Interviewer: A single tryptophan stands on the helical face where this binder docks, the only aromatic residue in a patch rich in arginine, lysine and small nonpolar side chains. What is the protein?

Designer: A relaxase/mobilization nuclease domain-containing protein from Gammaproteobacteria. Relaxases nick DNA so that it can be transferred between cells.

Interviewer: Here are the two starting sequences.
Target: MIVKFHPRGRGGGAGPVDYLLGKDRQREGATVLQGKPEEVRELIDASPYVKKYTSGVLSFAEADLPSGQREKLMASFERVLMPGLDKDQYSILWVEHRDKGRLELNFLIPNTELLTGRRLQPYYDRADRPRIDAWQTIVNGRLGLHDPNAPENRRALVTPSALPKAKQEAAEAITLLPHPGS
Starting binder: MEELIVQALIRFLLSFDDFEEEEEEEEDDEKEDDDGDENYRARFFRNALKIVLRILRQVDETFAD

Structure prediction before any mutation:
């Protein structure tokens, strides 16, 4: 599984919602898993900012997930993307696509914090991509999902010169930051 | 075992040396609570190793079975 973020999010809400569900809401292989399409569209359209929404996809090589894991994965993704936000602070639309014979979990988030009406920025690539990639590593390992970025799946394998230091820093962090429930 | 957490944390630490410069023209973002000074750096430090490690441990526990 890989997380892909779509660029820009600068248009109104009709474009992304119509893509996910069709203009007639009858797109073949599309299922709303969570959220209300027209509510999300209205929140996006109401934004005074240039960047009105954040969207992307959890893209799988697999056709499906074990029962109950899809919902856990969606909840876990929201936690890693938006740490420190409660569910009443943001709106999210989740739409499943299966029309390509593989699972795609699409998300669409209005860039509006619901309690204050202020701008929400769920994702900034330079700051947040490393955290999302770390999340992918754990999810792929635990669920046995295909990881396109795993060393064995790469076209050329190059060991970074910083690897020994990164191993030492990771070990130190785990030691200094003990798990309360371990 | 924390083997997946260690792998994820190593990837996280290594990715900071491979940051591409991200230049995006922020046209008309004046209406935002502008993050123009150190906001992306502040987001990074709020994502500090302690918080990231906590999140990764929770994810690992969620999918341990």
């Amino acid at each position: 599984m890989i997380v892909k973020f779509h660029p820009r999010g600068r248009g109104g809400g009709a474009g992304p919602v119509d893509y996910l569900l069709g203009k007639d809401r009858q797109r073949e292989g599309a299922t709303v898993l969570q959220g209300k399409p027209e509510e999300v569209r209205e929140l996006i359209d109401a934004s005074p900012y240039v960047k009105k929404y954040t969207s992307g996809v959890l893209s799988f090589a697999e056709a499906d997930l074990p029962s109950g894991q899809r919902e856990k994965l969606m909840a876990s993704f929201e936690r890693v993307l938006m740490p420190g936000l409660d569910k009443d602070q943001y709106s999210i639309l989740w739409v499943e696509h299966r029309d390509k014979g593989r699972l795609e979990l699409n998300f669409l988030i209005p860039n509006t914090e619901l309690l204050t009406g202020r701008r929400l920025q769920p994702y900034y690539d330079r700051a947040d991509r490393p955290r999302i990639d770390a999340w992918q590593t754990i999810v792929n390992g635990r669920l046995g999902l295909h990881d396109p970025n795993a060393p064995e799946n790469r076209r050329a394998l190059v060991t970074p010169s910083a690897l020994p230091k990164a191993k030492q820093e990771a070990a130190e962090a785990i030691t200094l930051l003990p798990h309360p429930g371990s | 075992m924390e083997e997946l957490i260690v792998q994820a944390l190593i990837r996280f630490l290594l990715s900071f040396d491979d940051f591409e410069e991200e230049e995006e023209e922020e046209e008309d973002d004046e209406k935002e609570d502008d993050d123009g000074d150190e906001n992306y750096r502040a987001r990074f430090f709020r994502n500090a190793l302690k918080i990231v490690l906590r999140i990764l441990r929770q994810v690992d526990e969620t999918f341990a079975d």

Designer: The tryptophan is the target's W135. The binder is a 65-residue minibinder, with two helices joined by an acidic loop. Its V59 packs on W135 and I138. The structures here are models, and whether a mutation helps, harms or leaves binding alone is likewise computed, not measured.

Interviewer: The first round combines Q7->R and F19->W on helix 1 with L53->Y on helix 2. Q7 only grazes the target's T137, F19 packs on R126, and L53 sits on A173, I174 and L177. What happens?

Designer: Predicted affinity holds level, so the start remains the current lead. R7 packs on T137, and W19 adds a hydrogen bond to the backbone of R126. Y53, however, leaves its nonpolar pocket and merely grazes P180. Gains and losses may cancel.

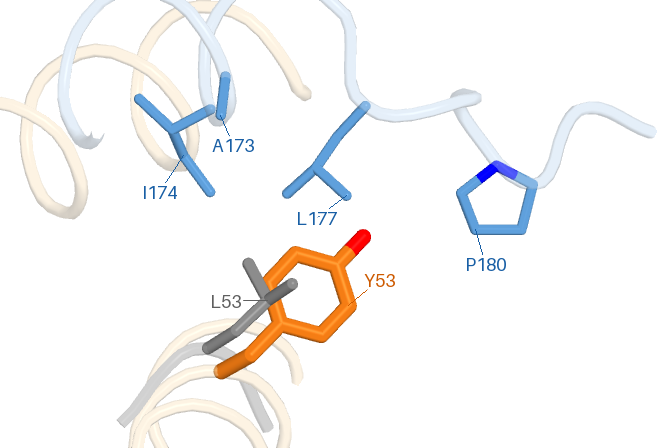
L53->Y beside the target's A173, I174, L177 and P180, with the old side chain gray, the new one orange and target residues blue. Here and below, any dashes link polar atoms that lie close in one sampled model; some don't hold up in repeat predictions, and the text doesn't count them.

Interviewer: Next, E22->L, D35->Q and Y40->N. E22, on helix 1, packs on R126; the other two touch nothing steadily.

Designer: By the score this is a tie, and the lead stays. L22 still packs on R126, Q35 gains a hydrogen bond to Y49, and N40 stays idle. The pose shifts, costing L9 and I10 contacts with A170, A166 and K167. That lost packing may offset the new bond.

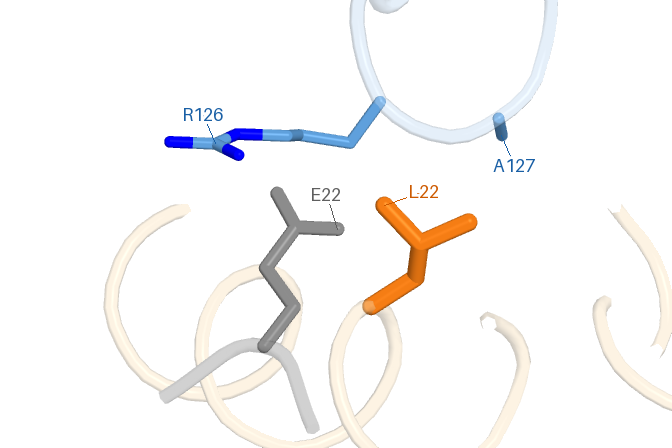
E22->L near the target's R126 and A127, with the old binder laid onto the new pose.

Interviewer: Then E2->D, F12->Y and D35->E. F12 packs on P130 and R131 from helix 1, E2 brushes I174, and D35 is free of the target.

Designer: Nothing separates it from the current lead in predicted affinity, so it isn't carried forward. Y12 keeps both contacts, plausibly because tyrosine preserves the aromatic ring. D2 brushes H179 instead, and E35 remains free.

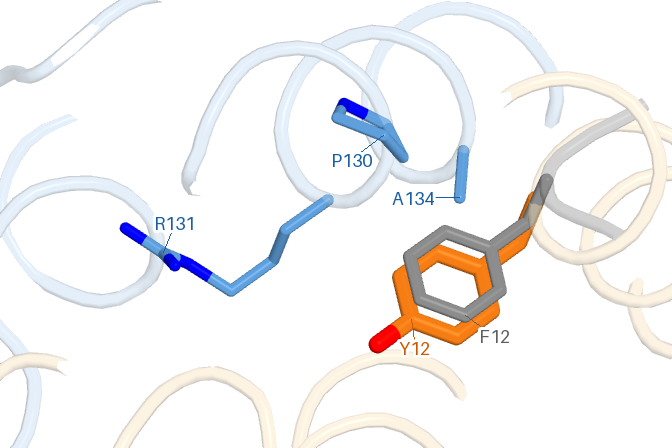
F12->Y beside the target's P130, R131 and A134.

Interviewer: I5->L, L9->E and E61->R come next. I5 lightly touches I138, L9 packs on A170, and E61 hydrogen-bonds to H179. Does a charge at position 9 hurt?

Designer: Predicted affinity is unchanged for the trio, and the lead stands. The modelled complex is too uncertain to read new contacts, so the result has no structural explanation, and the charge can't be judged alone.

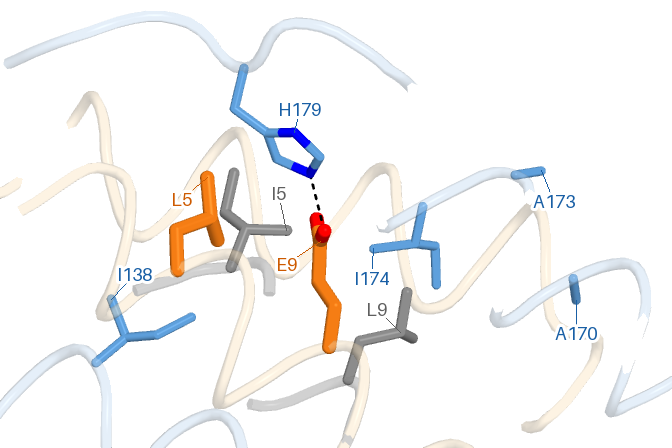
I5->L and L9->E near the target's I138, A170, A173, I174 and H179.

Interviewer: A single mutation now: F16->Y, on helix 1, where F16 lightly touches P130.

Designer: It scores level with the lead, which stays. Y16 has no steady contact. I51 gains P83, while L49, K50 and R57 lose contacts with A173, L177 and H179. With so little contact at the start, position 16 probably has little to lose.

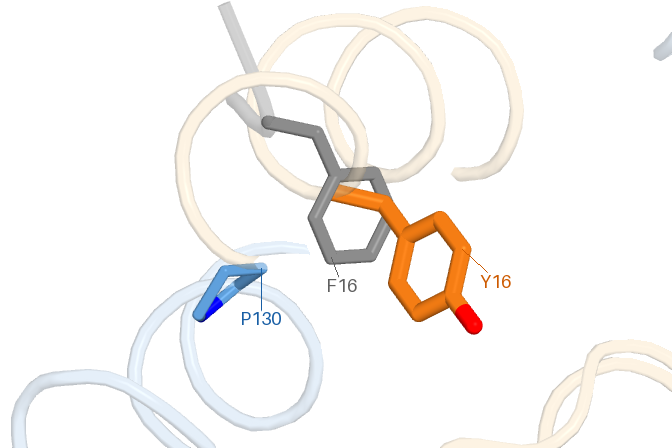
F16->Y beside the target's P130.

Interviewer: The following round touches three helix 2 residues: L53->A, E61->R and F63->I. L53 covers A173, I174 and L177; E61 bonds to H179; F63 packs on K72, L73, S76, V139, R142 and L143.

Designer: This one is inferior by the score, and the lead is kept. The new contacts can't be read with confidence. Two large nonpolar side chains shrink together, so lost packing is a fair inference, but the share of each mutation is unknown.

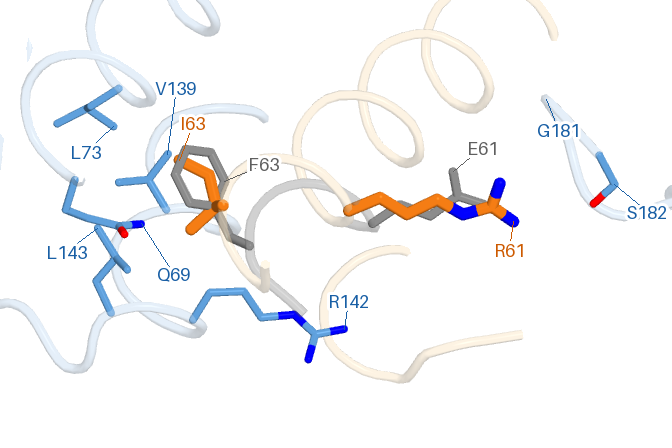
F63->I and E61->R near the target's Q69, L73, V139, R142, L143, G181 and S182.

Interviewer: F63 changes again, this time to leucine, alongside F19->Y and D60->S. D60 packs on I138 and forms a salt bridge with R142; F19 packs on R126.

Designer: Predicted affinity falls, and the variant is dropped. Again the model is too unsure to show what replaces the old contacts. Serine can't supply D60's negative charge, and leucine lacks F63's ring. Either could contribute, but the round doesn't separate them.

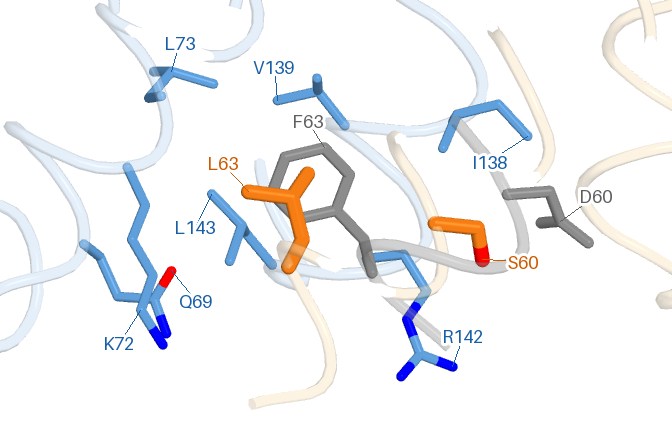
F63->L and D60->S near the target's Q69, K72, L73, I138, V139, R142 and L143.

Interviewer: Now L4->E, K31->R and K50->R. L4, on helix 1, packs on G141 and R142; K50 packs on L177; K31 is free of the target.

Designer: The score can't tell it from the lead, which stays. E4 keeps G141, forms a salt bridge with R142 and hydrogen-bonds to that residue's backbone. R50 loses L177, R31 stays free, and the pose shifts. The new charge pairing may be paid for by contacts lost elsewhere, including L56 on A134.

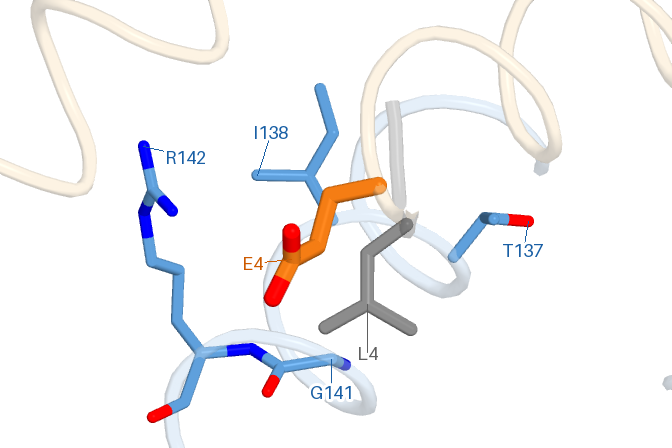
L4->E beside the target's T137, I138, G141 and R142.

Interviewer: E25->Q removes a negative charge from the loop, at a residue with no steady target contact.

Designer: Predicted affinity stays put, and so does the lead. Q25 doesn't reach the target either, which fits the result. Elsewhere, the binder's D17 now lies near E169, a pairing of like charges.

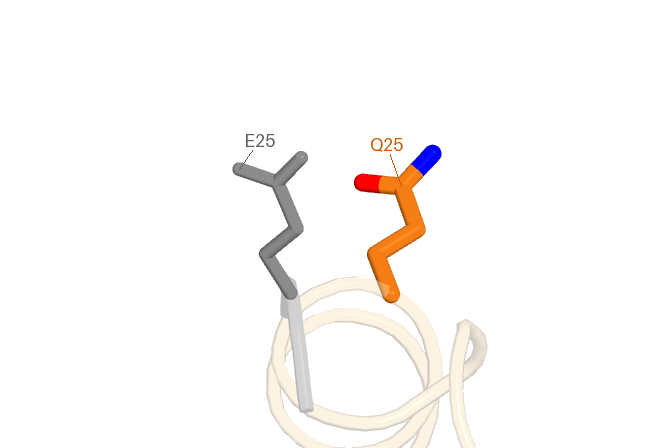
E25->Q in the binder's loop, with the old binder laid onto the new pose and no target residue close enough to be drawn.

Interviewer: R57->T takes away more. R57, on helix 2, hydrogen-bonds to the backbone of L177 and packs on H179.

Designer: Even so, there is no predicted change, and the lead is retained. T57 makes no steady contact, the pose shifts, and L9 and I10 lose packing while L13 gains A171. The hydrogen bond seems to contribute little.

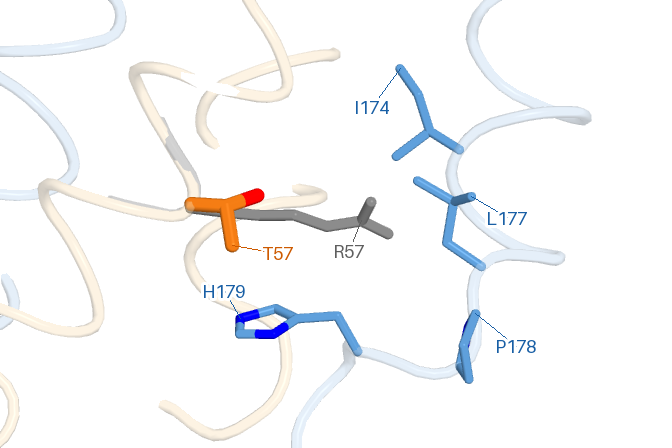
R57->T near the target's I174, L177, P178 and H179.

Interviewer: L53->F tests position 53 alone. The leucine packs on A173, I174 and L177.

Designer: It comes out even with the lead, which isn't replaced. F53 has no steady contact, and L9, K50 and R57 lose some of theirs. The contacts alone would suggest a penalty, and they don't explain why none is predicted.

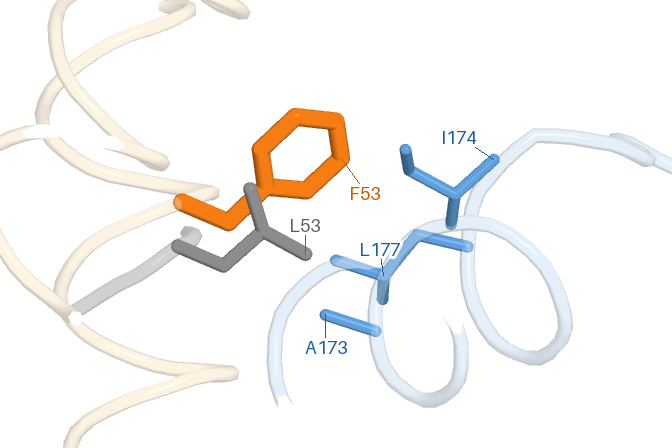
L53->F near the target's A173, I174 and L177.

Interviewer: D28->G is another loop mutation, at a residue that touches nothing steadily.

Designer: Predicted affinity doesn't move, and the lead remains. G28 is equally free of the target, so a neutral result makes sense.

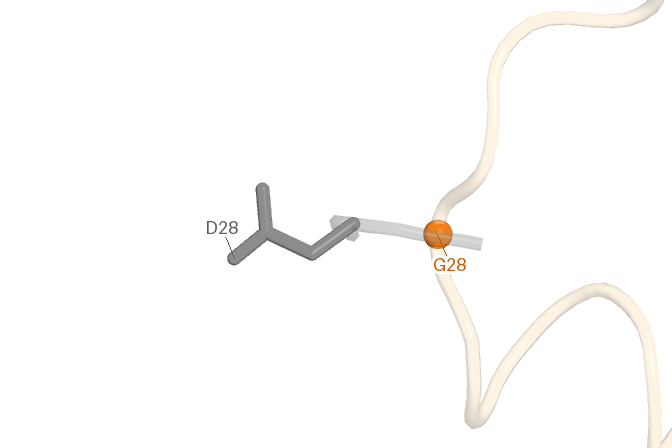
D28->G in the binder's loop, with the old binder laid onto the new pose and no target residue close enough to be drawn.

Interviewer: Back to the tryptophan: V59->G, with V6->I and E26->K. V59 packs on W135 and I138, V6 brushes I174, and E26 is free.

Designer: The trio is inferior by the score, so the lead holds. Its contacts can't be read reliably. Glycine has no side chain to cover W135 and I138, which may explain the fall, though the other two mutations aren't excluded.

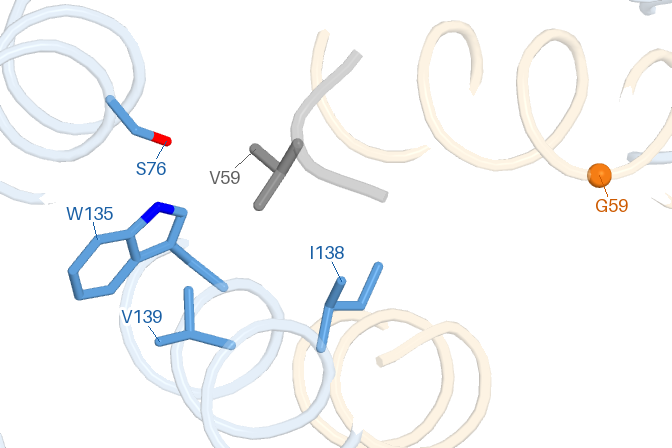
V59->G near the target's S76, W135, I138 and V139, with the variant laid onto the earlier pose.

Interviewer: L56->D puts a charge on helix 2 where a leucine packs on A134 and I138. Does burying an acid there cost binding?

Designer: On the contrary, predicted affinity rises by a large margin, and L56->D becomes the current lead. D56 still packs on I138 and forms a salt bridge with R142. That opposite charge is the likely reason, though the pose also shifts: L4 now packs on T137 and I138, and R11 trades its hydrogen bond to T137 for packing on N149.

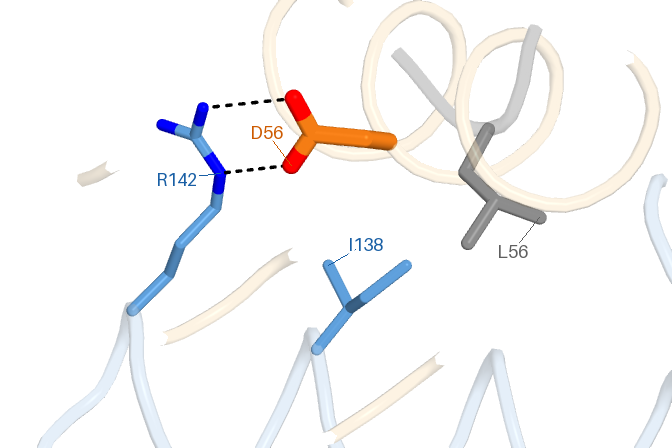
L56->D beside the target's I138 and R142, with the old binder laid onto the new pose.

Interviewer: Building on that lead: E2->S, F45->I and D65->N. Neither E2 nor F45 has a steady contact, and D65 only grazes K72.

Designer: The trio is superior by the score, a plain gain in predicted affinity, and it's carried forward. I45 packs on E169, and N65 makes a hydrogen bond to K72 through its own backbone. S2 remains free. L13, L14 and L49 also gain packing, so better overall fit may be the cause, with no single mutation earning the credit.

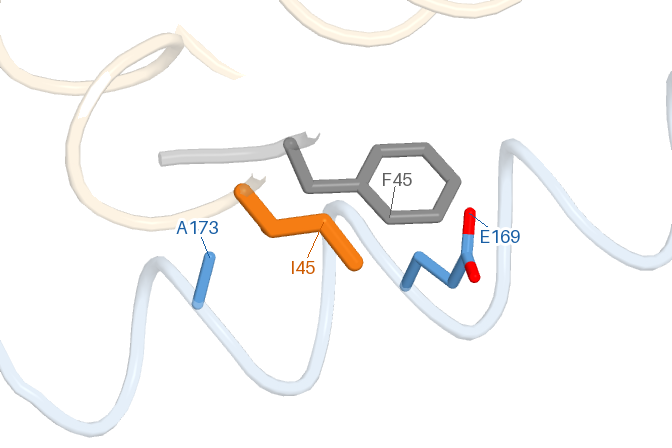
F45->I near the target's E169 and A173, with the old binder laid onto the new pose.

Interviewer: Q58->D offers another acid on helix 2, where the glutamine has no steady contact.

Designer: It only matches the current lead, which stays. D58 does form a salt bridge with R79, while L14 loses P160. A new charge pair evidently doesn't guarantee a predicted gain.

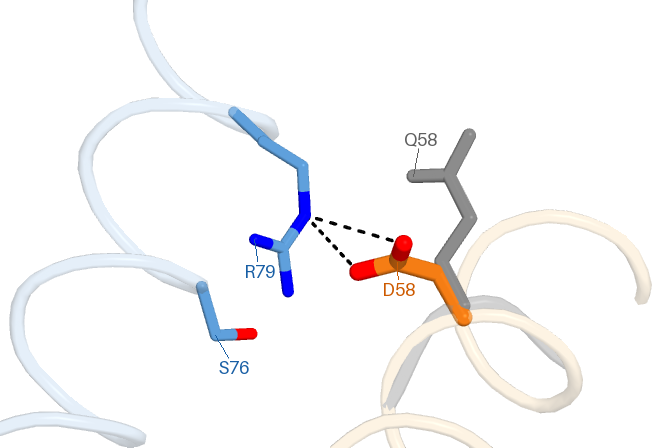
Q58->D near the target's S76 and R79.

Interviewer: S15->L, F19->E and V52->A come together. S15 packs on P130 and D133 and hydrogen-bonds to D133; F19 packs on D125, R126 and R129; V52 grazes A134 and I138.

Designer: Predicted affinity falls sharply, and the lead is untouched. L15 keeps its packing but can't keep the side-chain hydrogen bond. E19 gains a salt bridge with R126 yet loses D125 and R129, and A52 only grazes I138. Lost polar and aromatic contacts may outweigh the new charge pair, but the blame can't be divided.

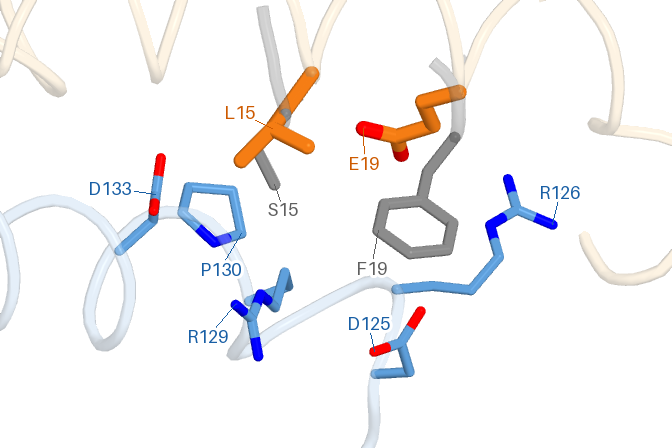
S15->L and F19->E near the target's D125, R126, R129, P130 and D133.

Interviewer: And M1->V, at the very start of the chain, where M1 packs on R142?

Designer: Predicted affinity is the same, so the lead stands. V1 packs on I174 instead. One modest nonpolar contact replaces another, which may be why nothing changes.

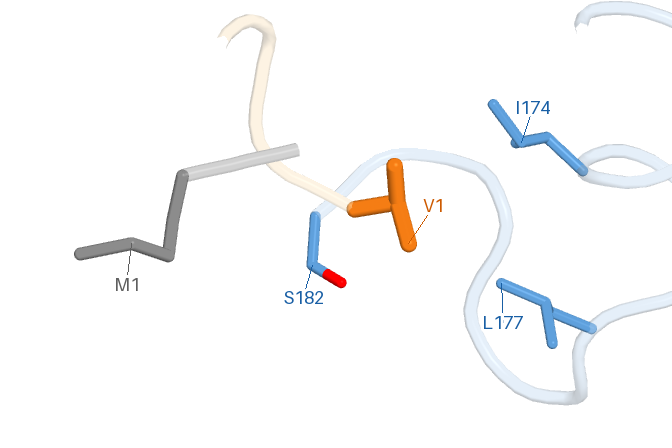
M1->V near the target's I174, L177 and S182, with the old binder laid onto the new pose.

Interviewer: Which design finishes best?

Designer: The one carrying L56->D, E2->S, F45->I and D65->N, with a predicted affinity far above the start's.
Final binder: MSELIVQALIRFLLSFDDFEEEEEEEEDDEKEDDDGDENYRARFIRNALKIVLRIDRQVDETFAN

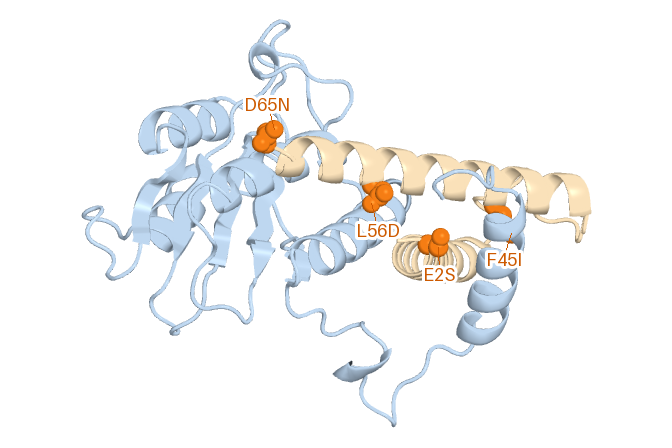
The whole final complex, with the target pale blue, the binder pale orange and the side chains that differ from the start shown as orange spheres.

Interviewer: So what does this target want from a binder?

Designer: The predictions most clearly favor an acid at position 56, facing R142 while still touching I138. D60 also pairs with R142 and is worth keeping, though its only replacement came in a mixed round. Along helix 1, A8, L9, I10, L13 and L14 lie against A134, T137, I138, A162, A166 and A170, so small and aliphatic side chains suit that stretch, even if it is barely tested.

Interviewer: And the aromatics?

Designer: F63 covers K72, L73 and L143. Both rounds that shrink it lose, but always with other mutations, so keeping the ring is prudent rather than proven. Position 12 appears to accept phenylalanine or tyrosine. At 19, tryptophan is tolerated in its trio, while tyrosine and glutamate appear only in losing groups. V59 is best left to cover I138 and its surroundings, with the same caution about glycine.

Interviewer: What should a designer avoid?

Designer: Stripping out packing at several positions at once, and giving up S15's bond to D133 without testing it alone. Charge needs the right place: an acid helps greatly at 56, yet adds nothing predicted at 58 despite its salt bridge. Position 53 tolerates phenylalanine, and R57 looks dispensable, so the edge near L177 seems the more forgiving place for changes.